Target, a HIRAN domain-containing protein from Weissella: MTEKFELNPLNSGSALPIELKTNSTALTDLVDDLFGERIYLTHVQVRGYYYLSEENQAYHRAAGLPGNALILRRDKANQFDDYAIKVLDSAEHHIGWVPRNQNHIVARLMDAGKKIAAEARAGNNSLAGELSIDIYLED

Starting binder, an antibody Fv: VH: QVQLVQSGAEVKKPGASVKVSCKGSGYYIGDAGMHWVRQAPGQRLEWIGEIAELFGTLKYNQKFKGRVTLTVDISASTAYMELSSLRSEDTAVYYCARHEDFNLLDIWGQGTLVTVSS VL: DVVMTQSPLSLPVTPGEPASISCRSSQSLLDSYGGTYLNWYLQKPGQSPQLLIYGASNRYSGVPDRFSGSGSGTDFTLKISRVEAEDVGVYYCMQVVKDPHTFGQGTKVEIK

Co-folded model of the target and the binder:
Amino acid sequence: MTEKFELNPLNSGSALPIELKTNSTALTDLVDDLFGERIYLTHVQVRGYYYLSEENQAYHRAAGLPGNALILRRDKANQFDDYAIKVLDSAEHHIGWVPRNQNHIVARLMDAGKKIAAEARAGNNSLAGELSIDIYLED
Amino acid sequence: QVQLVQSGAEVKKPGASVKVSCKGSGYYIGDAGMHWVRQAPGQRLEWIGEIAELFGTLKYNQKFKGRVTLTVDISASTAYMELSSLRSEDTAVYYCARHEDFNLLDIWGQGTLVTVSS
Amino acid sequence: DVVMTQSPLSLPVTPGEPASISCRSSQSLLDSYGGTYLNWYLQKPGQSPQLLIYGASNRYSGVPDRFSGSGSGTDFTLKISRVEAEDVGVYYCMQVVKDPHTFGQGTKVEIK
Repeated sequence: MTEKFELNPLNSGSALPIELKTNSTALTDLVDDLFGERIYLTHVQVRGYYYLSEENQAYHRAAGLPGNALILRRDKANQFDDYAIKVLDSAEHHIGWVPRNQNHIVARLMDAGKKIAAEARAGNNSLAGELSIDIYLED
Repeated sequence: QVQLVQSGAEVKKPGASVKVSCKGSGYYIGDAGMHWVRQAPGQRLEWIGEIAELFGTLKYNQKFKGRVTLTVDISASTAYMELSSLRSEDTAVYYCARHEDFNLLDIWGQGTLVTVSS
Repeated sequence: DVVMTQSPLSLPVTPGEPASISCRSSQSLLDSYGGTYLNWYLQKPGQSPQLLIYGASNRYSGVPDRFSGSGSGTDFTLKISRVEAEDVGVYYCMQVVKDPHTFGQGTKVEIK
């Protein structure tokens, strides 16, 4: 569904200079185009690298390419952290955990059925085992 | 600020046990591993073992197997090392050290002198 | 066990001079997937060890840039470009690849 917008100047320098005169469907399309389908939530340093198998440490290091999609999965079997979240690579290798001090909100969103996406950030020292990731709400 | 504060010096007789505590503050103890290292007078550092319960890790240097027990009380933010069947050669300063996730013993306790003498 | 051998064991220096410390392992410290986990620590007189270098070449936060590490496999080097009085103490390398983790003998750096 595609509709054109008529743009009226609201004022000089407005962050949103678009006056919306169209129906609600066109507004929905414009919002999607402006903000995309993902909402940035936070970033974290993936934990537990040292405690992975040597093979999964290698998958963890390889996961550090900027923009690589990663999978978050609730770790409900974890006896020490009710909000534990595993981090997996795209082939579902276990490459660490979301830090306990940063997982509560993300875990609650996941338990409420929200789709959560994660991607590797730029600038990781991957050979040293550093993996920072961005976490997004998709739905 | 991150700190590890250890229990005070101990004097023990051969055959006894000692339990050294290590209280962490300024971070959540469950997010990192805890290593134990000792240093006998004038000697090199010697790794005893590590514990990271939330990551399912408990490892001991085989030199100490059967005599050392590592535990963590997460609610008290405290790690413990117990060494049994003490011998005079166990006289050393015992350190706890935090393992930051991607390869470090970055924060060390102040050390606990354990002296074993008759 | 992996034996870590440091050289020299005693290193008297004049402040402002460079210092270089070698650490050799009895086995390669490259893991099966290319990782290297060799750390350097300084133990100042009467203090607990403090981390200087991790992963052979990465300076820990707050460590002055006069400290640098290099090496791979079995041969590693710590360099101090200009020794300062507060740099005295015993320097240790530590391998964290094989169990048990092991330290070198230490290199005592002292004012000559």

The site combines a helical stretch (Tyr49, Tyr50, Tyr51, Glu54, Arg61), loops carrying Arg47, Phe80, Arg100 and Glu130, and Trp97 on a strand. Binder residues are marked H: (heavy chain) or L: (light chain) and numbered sequentially along each chain; target residues have no prefix. All structures and binding effects here are computed rather than measured, and may be mistaken.

## Round 1

What does H:Phe55Tyr + H:Thr57Val do to the starting design? The pair is expected to help, and it becomes the current lead. The ring at H:55 stays against Gly48, Tyr51 and Trp97, though it leaves Arg47. Valine keeps threonine's shape and its contact with Tyr51 but replaces a hydroxyl with a methyl, which may suit an aromatic neighbour. Nearby, H:Glu50 moves its hydrogen bond from Tyr50 to Tyr51. Neither change can be credited alone.

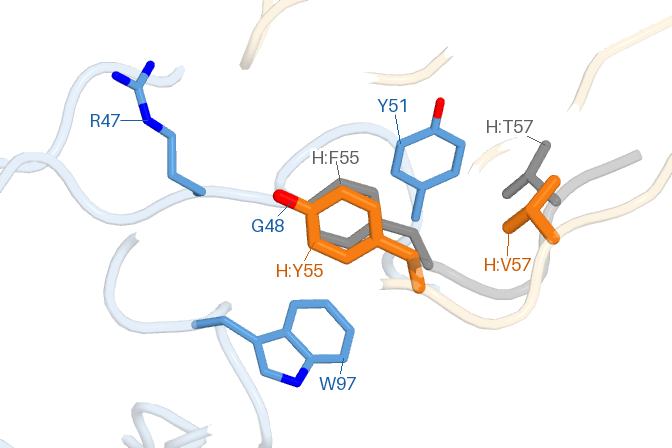
H:Phe55Tyr + H:Thr57Val, with old side chains gray, new ones orange, and target residues Arg47, Gly48, Tyr51 and Trp97 blue. These views use one predicted model apiece and draw its polar contacts as dashes; some don't hold up in repeat predictions, and the text doesn't count them.

## Round 2

How does H:Asp31Tyr + H:Asp101Ser fare? Predicted affinity is far lower. In the current lead, H:Asp31 lies against Arg100 and hydrogen-bonds to its backbone, while H:Asp101 forms a salt bridge with Arg47. The variant cannot be placed reliably, but removing acids beside arginines is a plausible cause.

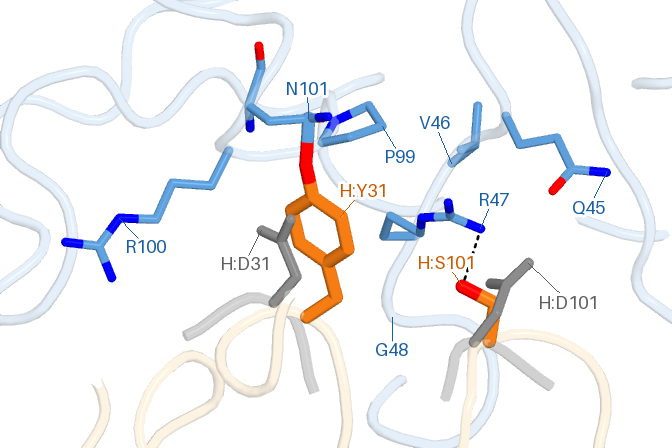
H:Asp31Tyr + H:Asp101Ser, with Arg47, Gly48 and Arg100.

## Round 3

What follows from H:Tyr55Arg + L:Asp31Glu? This is predicted to be very harmful. Arginine puts a charge where a ring rests against Tyr51 and Trp97, and glutamate keeps a negative charge at a position close to Glu54. Either could be unfavourable, but there is no trustworthy model of the new contacts.

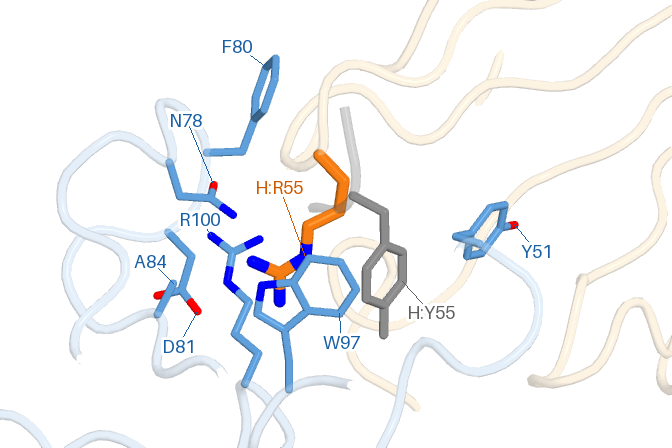
H:Tyr55Arg laid onto the earlier design's pose, with Tyr51, Phe80, Trp97 and Arg100.

## Round 4

What is the effect of L:Tyr33Phe? It underperforms in silico. The CDR-L1 tyrosine lies along Glu54, Glu55 and Ala58, with its backbone hydrogen-bonded to Arg61. Phenylalanine instead meets Gln57, Ala58 and Arg61, without that bond. The missing hydroxyl has no identified bonding partner, so the reason for the shift is unclear.

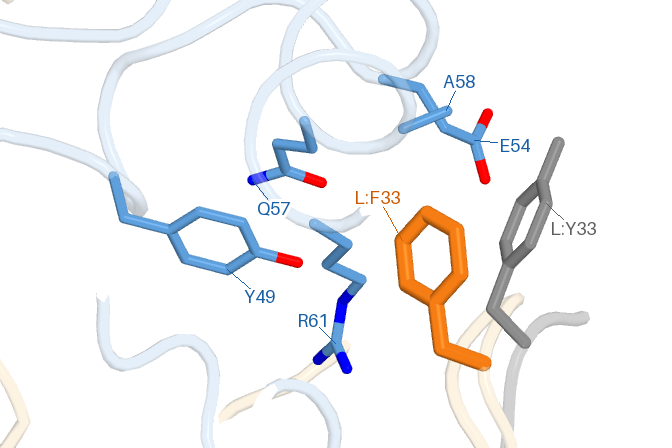
L:Tyr33Phe, with the old binder laid onto the new pose, beside Glu54, Gln57, Ala58 and Arg61.

## Round 5

Where does H:Glu53Ile + L:Asp31Asn land? Predicted affinity is about the same, so the current lead stays. Isoleucine touches Phe80 as glutamate does. Asparagine remains against Glu54 without the like charge, but H:Asp31 loses its bond to the Arg100 backbone and L:Tyr54 leaves Ala128. Gains and losses may cancel.

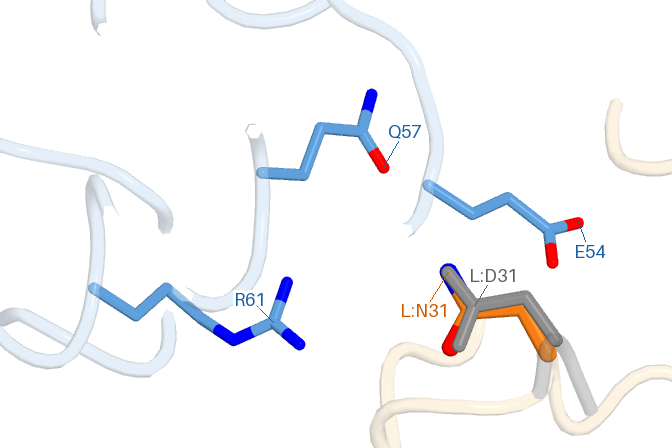
L:Asp31Asn, with Glu54, Gln57 and Arg61.

## Round 6

What about H:Glu53Met + H:His99Met? The pair is predicted to be harmless, but brings no gain and is not kept. H:Met53 still meets Phe80. H:Met99 retains Tyr50 but gives up histidine's contact and hydrogen bond with Tyr51. A salt bridge gained between L:Asp31 and Arg61 may help compensate.

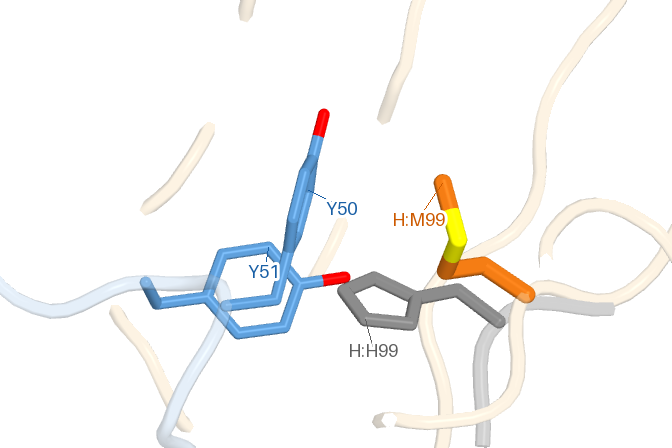
H:His99Met, with Tyr50 and Tyr51.

## Round 7

How does H:Glu53Leu + H:Leu54His compare? It roughly ties in silico, leaving the current lead in place. Leucine is one more side chain that can rest on Phe80 from H:53, suggesting that the acid there is dispensable. Histidine at H:54, like the leucine it replaces, only grazes Asn78 and Phe80.

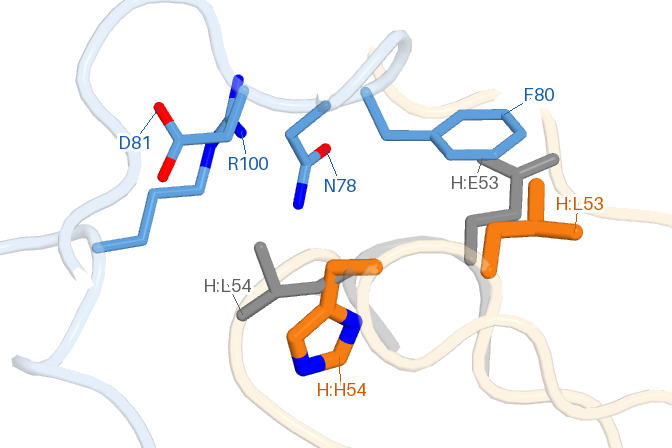
H:Glu53Leu + H:Leu54His, with Asn78, Phe80, Asp81 and Arg100.

## Round 8

What happens with H:Gly33Met? It is expected to hurt badly. This CDR-H1 glycine sits just within reach of Tyr51, where there may be no room for a long side chain. Crowding remains an inference, since the variant has no dependable binding arrangement.

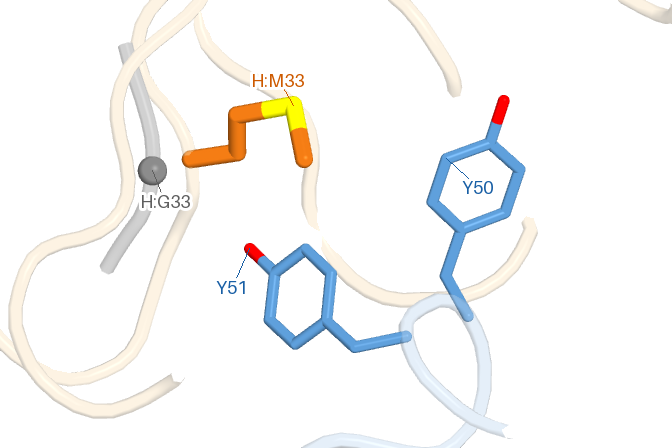
H:Gly33Met, with Tyr50 and Tyr51.

## Round 9

What comes of L:Gly34Ala + L:Gly35Glu? Predicted affinity is lower. Both glycines brush Arg61, whereas neither replacement holds a steady contact, despite glutamate's complementary charge. L:Tyr33 and L:Tyr37 also lose their hydrogen bonds to Arg61. Glycine allows unusual backbone angles, which this loop may need to position those neighbours.

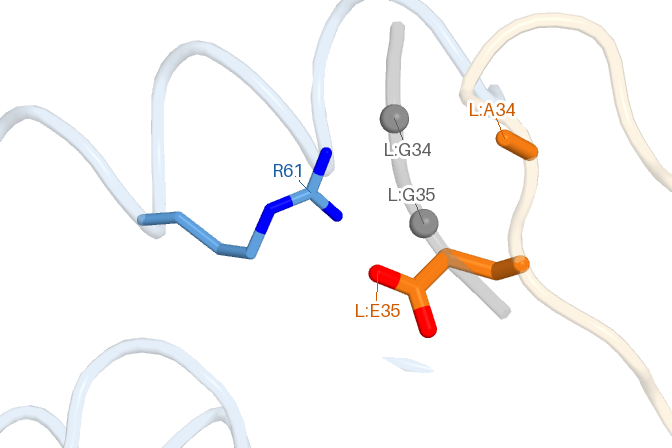
L:Gly34Ala + L:Gly35Glu, with Arg61.

## Round 10

How does the design respond to H:Glu100Asn? The change is predicted to be harmful. The CDR-H3 glutamate forms a salt bridge with Arg47, which a shorter, neutral asparagine cannot reproduce. The variant's placement is uncertain, but this isolated change suggests that the charge pairing matters.

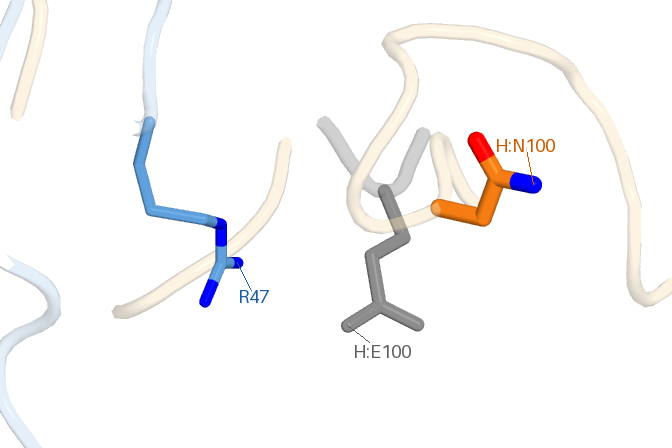
H:Glu100Asn, with Arg47.

## Round 11

What does H:Leu54Phe + H:Phe102Pro do? It outperforms the current lead in silico, and both changes carry forward. Where leucine only skims the surface, H:Phe54 settles against Asp81, Ala84, Trp97 and Arg100, so its broad ring plausibly fills unused space. Proline at H:102 keeps Gly129 and Glu130, trades Gln45 for Ala128, and may stiffen CDR-H3. Their separate contributions are unknown.

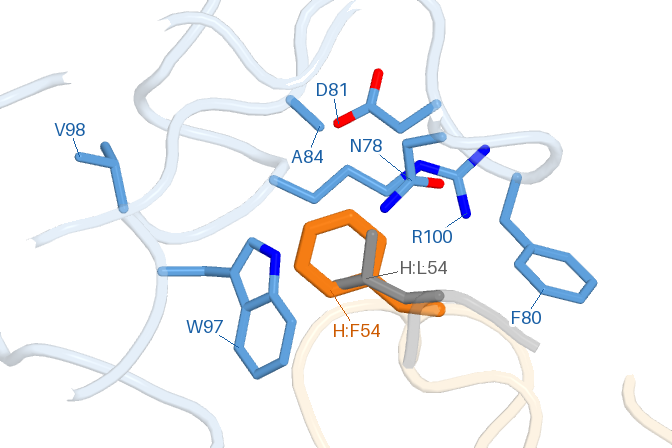
H:Leu54Phe, with Asp81, Ala84, Trp97 and Arg100.

## Round 12

How does H:Glu53Pro + L:Tyr33Phe turn out? Predicted affinity is much lower. This time L:Phe33 preserves the tyrosine's contacts, including the backbone bond to Arg61, and proline touches Phe80 more fully than glutamate does. Although H:Leu104 loses Tyr50, the contacts do little to explain so large a drop. Proline might strain CDR-H2, and L:Tyr33Phe is already predicted to hurt alone.

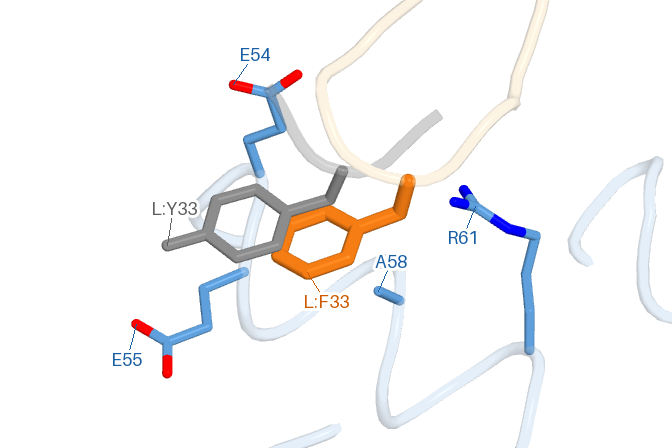
L:Tyr33Phe, with Glu54, Glu55, Ala58 and Arg61.

## Round 13

What results from H:Phe54Met + H:Pro102Glu? The pair underperforms by a wide margin in silico. Methionine gives up the ring's contacts and only skirts Asn78 and Phe80. H:Glu102 keeps Ala128 and gains a backbone hydrogen bond to Tyr50, but brings negative charge close to Glu130. Lost packing and repulsion could both contribute.

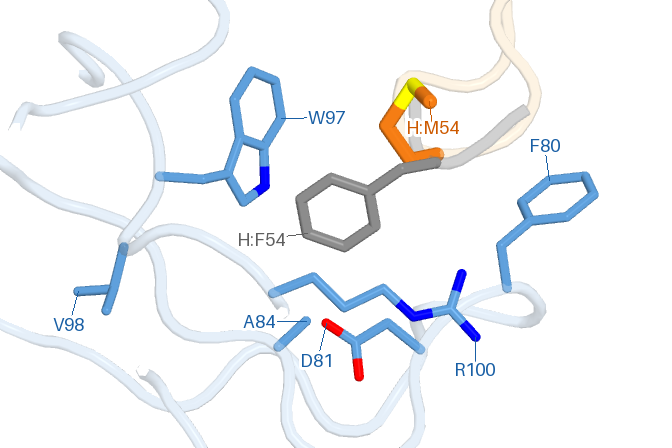
H:Phe54Met, with Phe80, Asp81, Ala84, Trp97 and Arg100.

## Round 14

And H:His99Gln + L:Val97Leu? This is expected to hurt. Glutamine stays against Tyr50 and Tyr51 without histidine's hydrogen bond, and leucine adds only a glancing contact with Glu54. That bond also disappears in round 6 at no net cost, so the explanation may lie elsewhere, perhaps with L:Tyr37 losing its bonds to Tyr49 and Arg61.

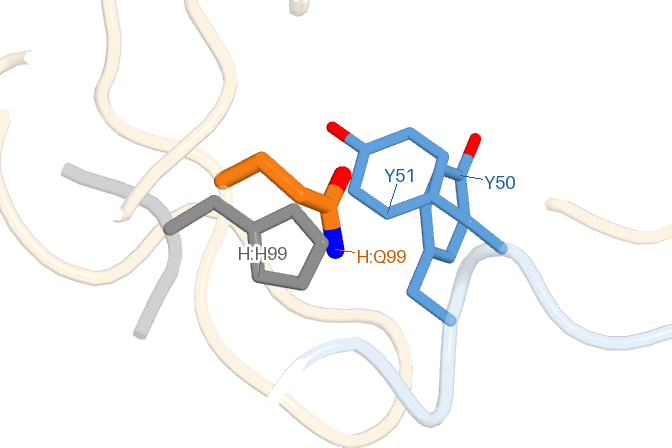
H:His99Gln, with Tyr50 and Tyr51.

## Round 15

What does L:Asp31Asn do alone? It is predicted to be helpful and is kept. Asparagine holds aspartate's place against Glu54 without the negative charge, and relief of that repulsion probably outweighs the loss of L:Tyr37's bond to Arg61. The same change gives no net gain in round 5, where its partner H:Glu53Ile or the earlier background may mask the benefit.

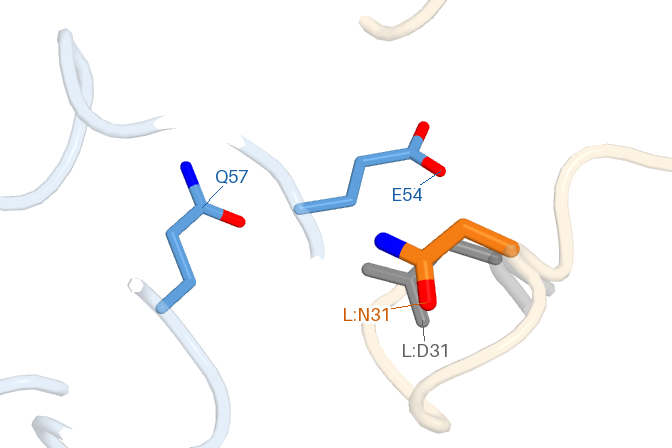
L:Asp31Asn, with Glu54 and Gln57.

## What the predictions favor

The best design overall carries H:Leu54Phe + H:Phe55Tyr + H:Thr57Val + H:Phe102Pro + L:Asp31Asn, and its predicted affinity is far higher than that of the starting design.

Its sequence: VH: QVQLVQSGAEVKKPGASVKVSCKGSGYYIGDAGMHWVRQAPGQRLEWIGEIAEFYGVLKYNQKFKGRVTLTVDISASTAYMELSSLRSEDTAVYYCARHEDPNLLDIWGQGTLVTVSS VL: DVVMTQSPLSLPVTPGEPASISCRSSQSLLNSYGGTYLNWYLQKPGQSPQLLIYGASNRYSGVPDRFSGSGSGTDFTLKISRVEAEDVGVYYCMQVVKDPHTFGQGTKVEIK

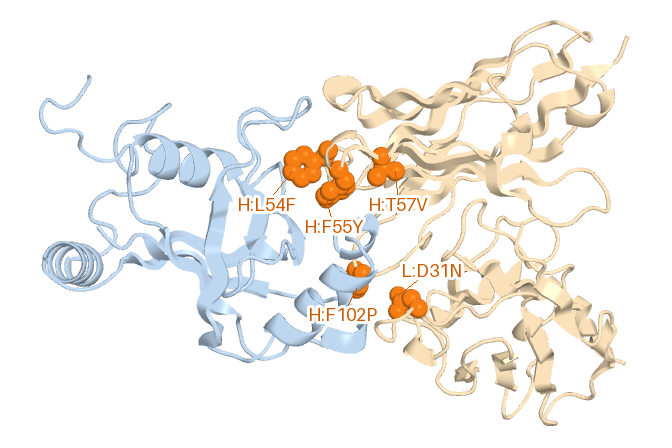
The whole final complex, with the target pale blue, the binder pale orange, and side chains that differ from the start as orange spheres.

The predictions favor an aromatic CDR-H2, with H:Phe54 reaching Ala84, Trp97 and Arg100, and H:Tyr55 joining the small, nonpolar H:Val57 against Tyr51. They favor acids facing the target's arginines: H:Glu100 at Arg47 most directly, with H:Asp31 and H:Asp101 supported only as a pair. Beside the target's own acids they lean toward neutral residues, namely L:Asn31 at Glu54 and, less certainly, H:Pro102 near Glu130. Tyrosine is preferred at L:33, along the helix, and H:His99 covers Tyr50 and Tyr51.

H:53 appears tolerant of isoleucine, leucine and methionine, although proline there is suspect. The changes to avoid are bulk at H:Gly33, replacement of the L:Gly34 and L:Gly35 pair, loss of the rings at H:54 and H:55, and removal of the acids facing Arg47 and Arg100.